# Mutating a nanobody against a Kiloniella Hpt domain-containing protein

Target, an Hpt domain-containing protein from Kiloniella (possibly a single domain of it): MTNIPDETGMPIGSEEEYELMKSQIGDEVIVELIGMAPDTINTQIDKIKEGLSSGDSDLIYQAAHTIKGSASSMFALRLAENAKIMESHSKDLSAAGDYLPTLIQTTEETITWWNNKLSS

Starting nanobody, numbered sequentially along the chain: DVQLVESGGGLVQPGGSLRLSCAASGRDFKNITSGWFRQAPGKEREFVVAISGSYIRDDAVSLEGRFTISRDNAKNTVYLQINSLRPEDTAVYYCASTDGFFLQFLNVEGGYDYWGQGTLVTVSS

Predicted structure:
């Protein structure tokens, strides 16, 4: 599949928002949440793939919606925007399928960004 | 597929305590984020407390620290401990959940994908 260029203009993540939340809820809690985030996102990516394979637009919508909220909560600005775009494509299986490589690419870059937060 | 079932409601005296339970079931449902809401007669449903991972958000000012959320991951169950019950706590209590993180939306209904049917708590006057 051909990768679609990222046209959102968003940075991968927000260092400022991360540091603010870390100061509000504590280091141990934020590290735990970030540690859970990759598995949470990848589970939803798998559901999007399942929805594309079965023609289940509602499954695609719900999985993309969950990625959007989770990415926003974990300071992943670009992934949140990509997930919003996938969510908007959920009723058009061709468009959703065409966008999936972009969503996966941003997911991989976001997981790298999160992993850099977990330990020095 | 995902079901949330509240239990533990009932009639109690002022000053008493109750522990509400919300048991979640569903294939591949992790129950990452759970919240409690309540709806008193004639009022809109309002946020009580939520948990996401180990992070807890509550309305401690309005509820005066009387409501405590906890979770038992082995049982896939979330609890609401309600202490020092007052007549104004009379409401239907709903649990809500989602399989993701919604930290900015923990206190709004739109942050949750699944809802229980509610359990009634009545505090006698």

All structures and binding effects here were model predictions, and experiments might show something different.

## S52V

The first candidate replaced the nanobody's S52, a CDR2 residue that only grazed the target's L33, with valine. The modelled interface improved greatly, and S52V entered the parent sequence. Valine also only grazed L33, so the contacts did not explain the gain, though a nonpolar side chain may have suited a leucine neighbour better than a hydroxyl did.

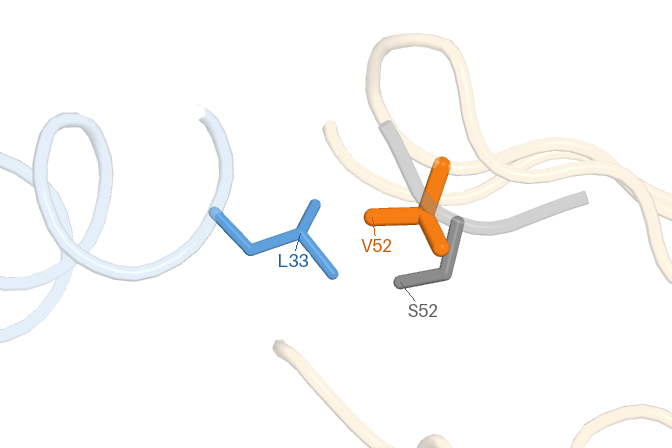
S52V beside L33, with the old side chain in gray, the new one in orange and the target's residues in blue. Only one of the repeated predictions is pictured each time, with dashes for its possible hydrogen bonds; only those that persist from model to model count as bonds in the text.

## G53M/F101S

G53 in CDR2 lay at the fringe of the target's E32, L33 and M36. F101 in CDR3 nestled against the target's L33, M36, A37, T40, S70 and M74, while its backbone hydrogen-bonded to S70 and S73. Mutating them to methionine and serine was predicted to diminish binding sharply. No reliable pose emerged. Crowding at 53, lost hydrophobic bulk at 101, or both could have been responsible.

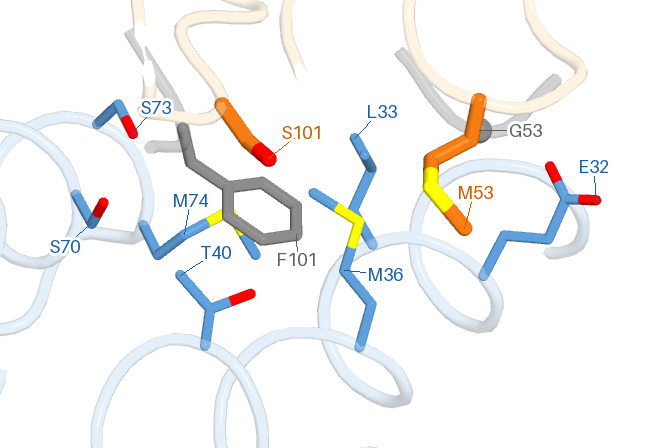
G53M/F101S with target residues including E32, L33, M36 and M74.

## F101Y/L103R

This candidate added a hydroxyl to the F101 ring and put arginine in place of CDR3's L103, which touched the target's L33, S73 and M74. It scored far below the parent sequence. The model could not place it with confidence. Both mutations brought polar groups to a largely nonpolar surface, a plausible cost that could not be assigned to either alone.

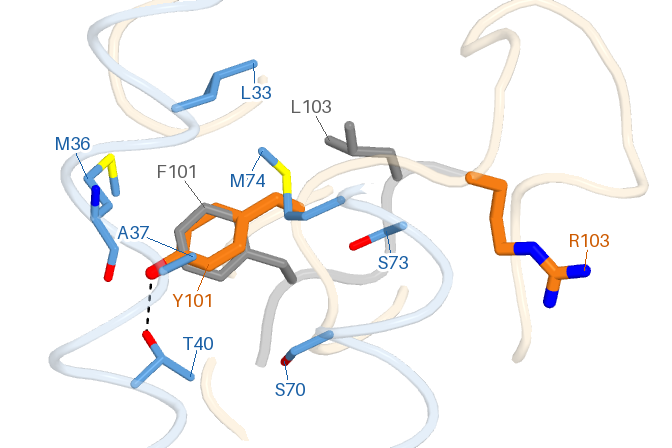
F101Y/L103R with target residues including L33, M36, S73 and M74.

## G100A

G100 in CDR3 made only glancing contact with the target's T40, T66 and S70. With alanine there, the modelled interaction stayed about as strong, and the parent sequence kept its glycine. The new methyl group rested against T66, apparently fitting without adding much.

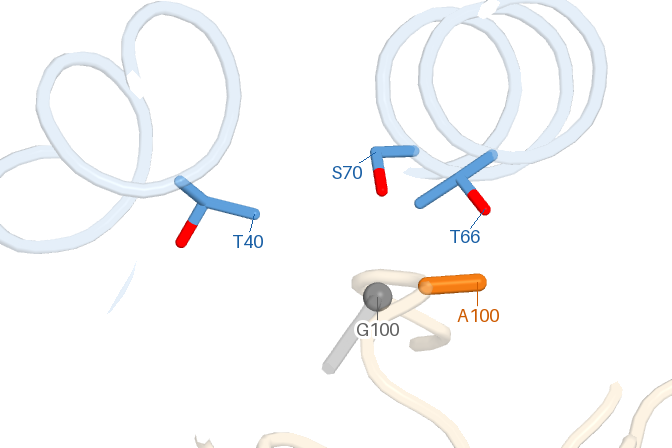
G100A with the target's T40, T66 and S70.

## V52I/Y55L

Two CDR2 residues changed together: V52, at the edge of the target's L33, and Y55, which lay against its I25 and V29. The modelled interface deteriorated. I52 made firmer contact with L33, but L55 only brushed V29, and the nanobody's R27 came near the target's similarly charged K47. Losing the ring's coverage may have outweighed any gain at 52.

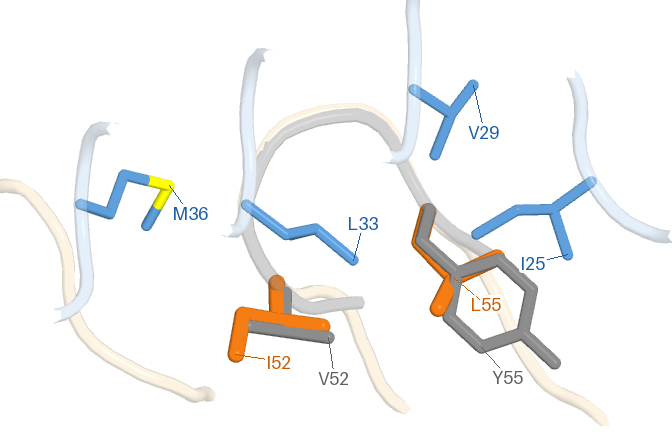
V52I/Y55L with the target's I25, V29, L33 and M36.

## G53Y

Here G53, close to the target's E32, L33 and M36, alone became tyrosine. The candidate scored below the parent sequence. Y53 leaned on E32 and M36 and hydrogen-bonded to T40, but the nanobody's F101 lost its contact with M36. The new ring probably competed for a surface that CDR3 already used.

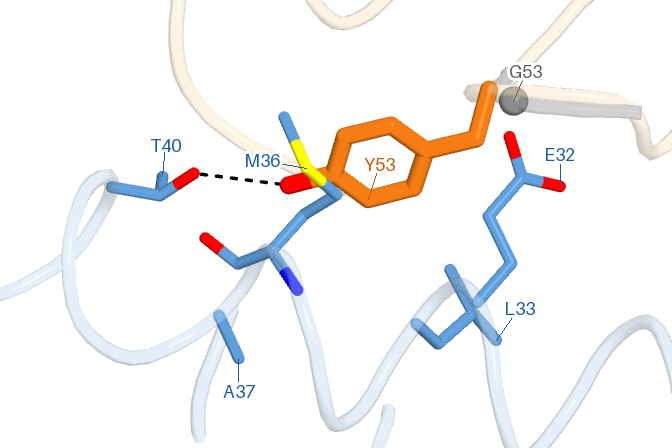
G53Y with target residues including E32, M36 and T40.

## D113I

D113 in CDR3, which just reached the target's Q62, was exchanged for isoleucine. Predicted binding was essentially unchanged, and aspartate stayed. I113 only skimmed Q62 and T66, suggesting that neither charge nor hydrophobicity counted for much here in this pose.

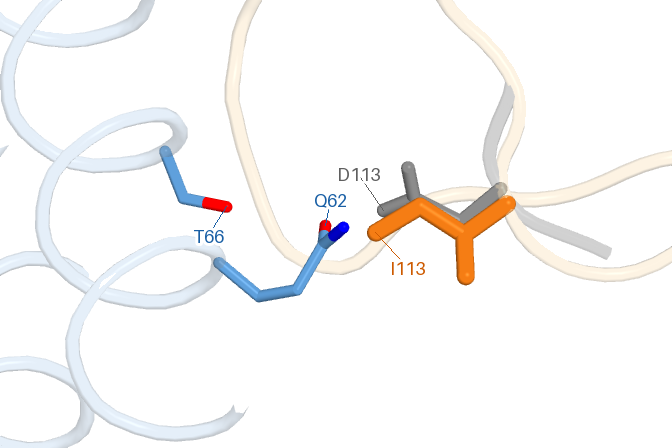
D113I with the target's Q62 and T66.

## G53R

Arginine was next at G53, offering a positive charge near the target's E32, L33 and M36. The modelled interaction got much weaker, and no dependable pose was found. Any attraction to E32 seemingly failed to make up for fitting a long side chain where glycine had none.

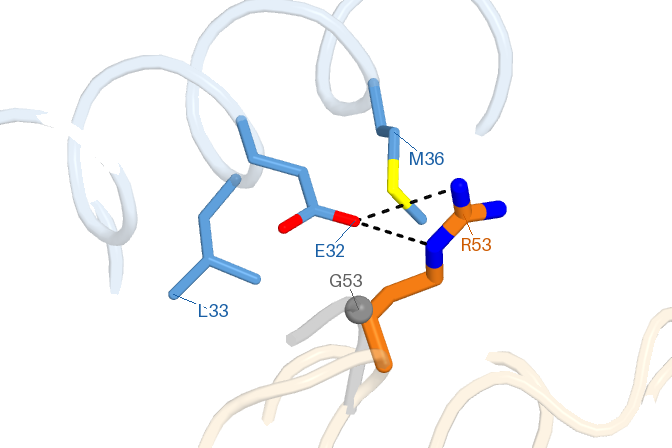
G53R with the target's E32, L33 and M36.

## D28A

In CDR1, D28 had marginal contact with the target's K47. Its alanine replacement scored about level with the parent sequence and was not retained. A28 had no consistent contact with the target, so the acidic side chain had probably contributed little.

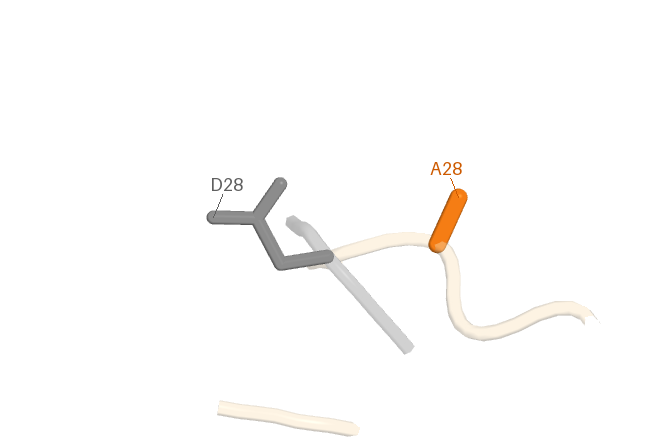
D28A, with the old binder laid onto the new pose and no target residue near enough to draw.

## S54A/Y55I

The nanobody's S54 hydrogen-bonded to the target's E32 through both side chain and backbone, while Y55 covered I25 and V29. Changing them to alanine and isoleucine was predicted to diminish binding greatly. The complex had no trustworthy pose. CDR2 had given up both a hydrogen-bonding hydroxyl and an aromatic ring, and either loss might have loosened it.

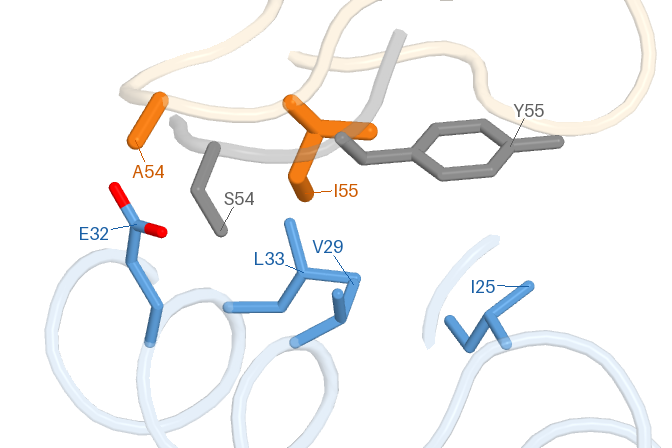
S54A/Y55I with the target's I25, V29, E32 and L33.

## F101H

Histidine replaced F101 alone, in the site lined by the target's L33, M36, A37, T40, S70 and M74. The modelled interface deteriorated severely. H101 kept the backbone hydrogen bonds to S70 and S73 but packed against only T40. Elsewhere, V52 closed in on the target's L33, and R27 approached the like charge of K47. A polar ring was probably a poor partner for this methionine-rich surface.

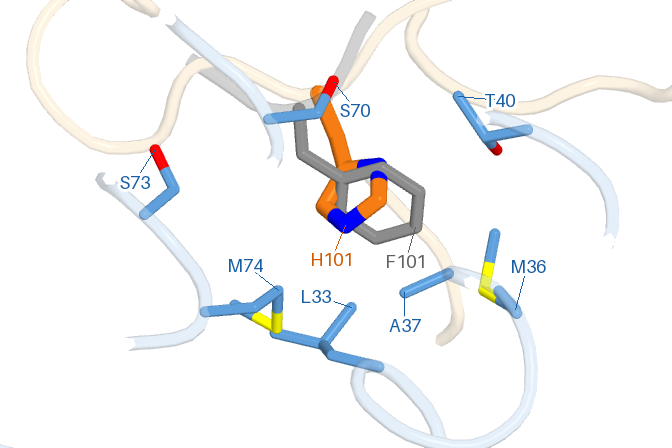
F101H with target residues including L33, M36, T40 and M74.

## Y55V/F101A

This pair shrank both Y55, over the target's I25 and V29, and F101, against the patch around M36 and M74. The candidate scored well below the parent sequence and could not be positioned reliably. Both replacements were nonpolar, which hinted that size mattered at one or both sites.

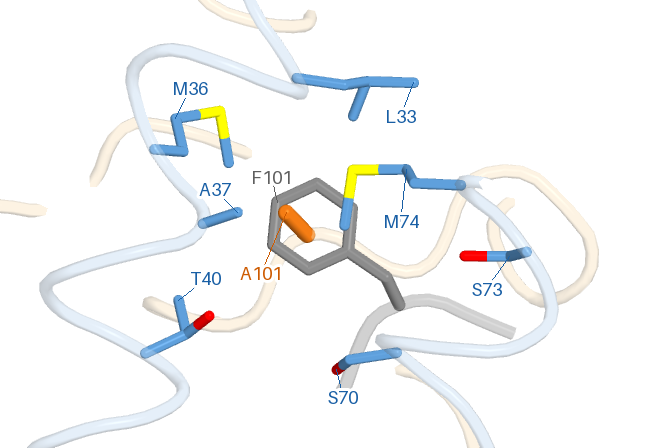
F101A from this pair, with target residues including L33, M36, A37 and M74.

## F101L

Leucine was then tried in place of F101, against the same target patch of L33, M36, A37, T40, S70 and M74. The mutation was predicted to boost binding and joined S52V in the parent sequence.

L101 preserved the backbone hydrogen bonds and all the packing except that with S70. The nanobody's V52 settled against L33, while L103 traded packing with S73 for the target's M21 and I25. The site thus seemed to need hydrophobic bulk without requiring a ring, and leucine may have let neighbouring residues sit closer.

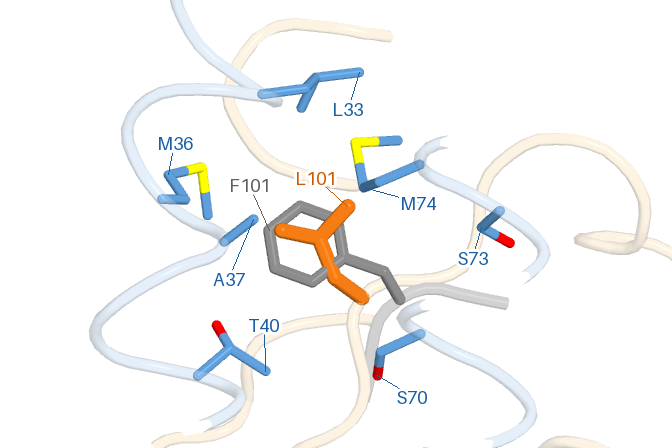
F101L with target residues including L33, M36, A37, T40 and M74.

## D99N

D99 in CDR3 formed a salt bridge with the target's K47. When asparagine removed the charge, the modelled interaction got weaker. N99 lay only loosely near T40, Q44, K47 and T66, and the nanobody's I32 and V52 lost their packing with M36 and L33, respectively. The salt bridge had likely helped steady this arrangement.

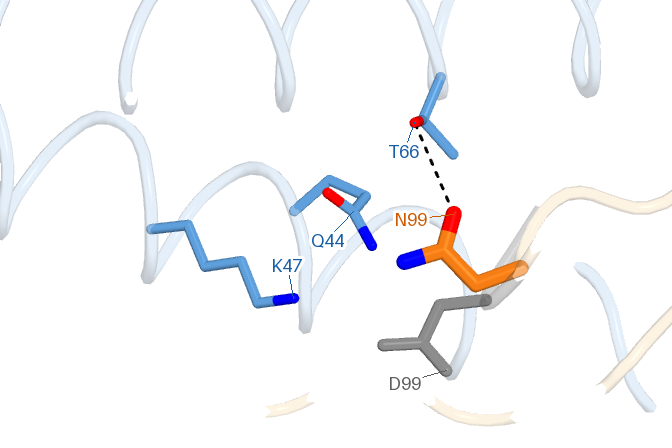
D99N with the target's Q44, K47 and T66.

## G100A/L103P

Alanine returned at G100, which skirted the target's T40, T66 and S70. It was paired with proline at L103, which contacted the target's M21, I25, L33 and M74 and made a backbone hydrogen bond to S73. The modelled interface improved, and both mutations were carried forward.

A100 met the target's G69, P103 kept L33 and M74, and the nanobody's D113 gained a hydrogen bond to H65. Yet the bond from 103 to S73, the D99–K47 salt bridge and the I32–M36 contact all disappeared, so contacts alone did not explain the gain. Both mutations restrict the backbone and may have stiffened CDR3 in a useful shape. G100A had been neutral in an earlier parent sequence, but proline was never tested alone.

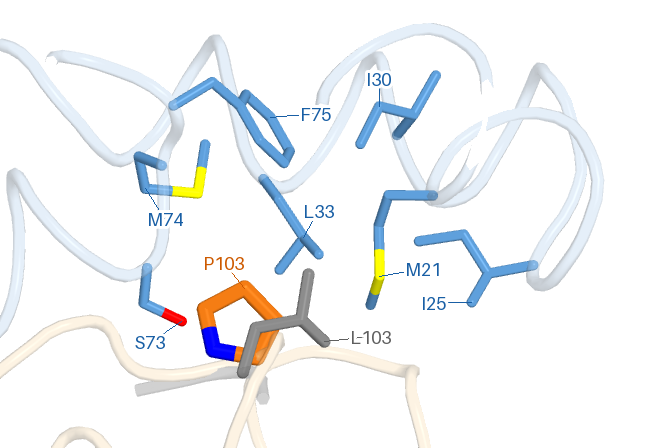
L103P from this pair, with target residues including M21, I25, L33, S73 and M74.

## G53F/L101Q

Phenylalanine replaced G53, near the target's E32 and M36, and glutamine replaced L101, which touched L33, M36, A37 and M74. The modelled interaction became far weaker, leaving no convincing pose. The result echoed the separate effects of bulk at 53 and polarity at 101, though their shares here were unknown.

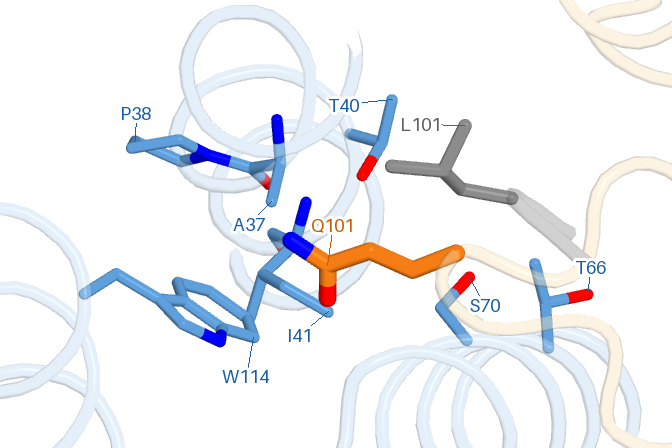
L101Q from this pair, laid onto the earlier design's pose, with target residues including A37, T40, T66 and S70.

## F102L

F102 in CDR3 lay across the target's G69 and S73. The leucine candidate scored above the parent sequence and replaced it. L102 retained only G69, while A100 lost its contact with G69 and L101 its contact with L33. The contacts offered no clear explanation, although a smaller side chain may have sat more easily against the helix.

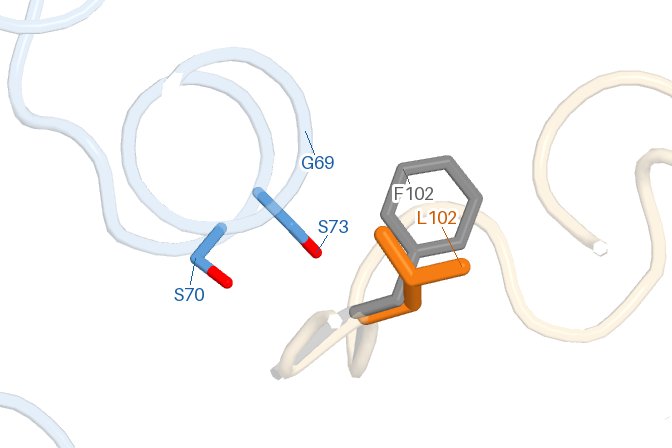
F102L with the target's G69, S70 and S73.

## Y55G

The nanobody's Y55, by now spanning the target's M21, I25 and V29, was cut back to glycine. This was predicted to diminish binding drastically, and the parent sequence stood. No credible pose remained. Removing the ring probably uncovered that hydrophobic patch, and glycine may also have made CDR2 more flexible.

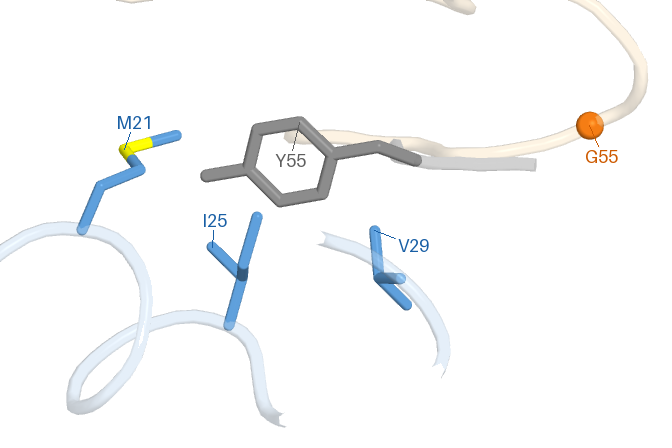
Y55G laid onto the earlier design's pose, with the target's M21, I25 and V29.

## The final design and the target's preferences

The best design combined S52V, G100A, F101L, F102L and L103P. It scored far above the starting nanobody and had a confidently predicted interface.

Final sequence: DVQLVESGGGLVQPGGSLRLSCAASGRDFKNITSGWFRQAPGKEREFVVAIVGSYIRDDAVSLEGRFTISRDNAKNTVYLQINSLRPEDTAVYYCASTDALLPQFLNVEGGYDYWGQGTLVTVSS

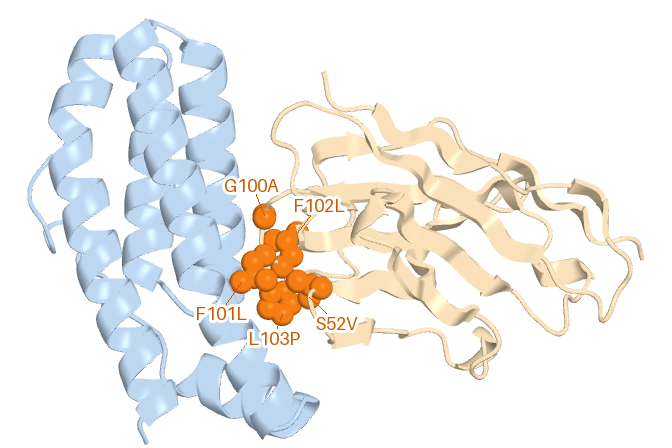
The whole final complex, with the target in pale blue, the nanobody in pale orange and the side chains that differ from the start as orange spheres.

The predictions favored nonpolar coverage of the target's helical surface around L33, M36, A37 and M74. In the nanobody, that meant valine at 52 and leucine at 101, whose backbone also bonded to the target's S70. Leucine was preferred to phenylalanine at 102, over G69, and A100 with P103 was favored as a pair. In CDR2, Y55 covered the target's M21, I25 and V29, with glycine best left at 53.

Polar contacts bordered this core. The nanobody's S54 bonded to E32, Q104 to S73, and D113 to Q62 and H65, while F105 rested on S72 and S73. Their individual value in the final pose was not tested. Aspartate was preferred to asparagine at 99, although its salt bridge with K47 did not persist.

The predictions argued against bulky side chains at 53, polar or very small ones at 101, and removing the ring at 55. Extra contacts alone were an unreliable guide, since G53Y added some and scored lower, while F102L shed some and scored higher.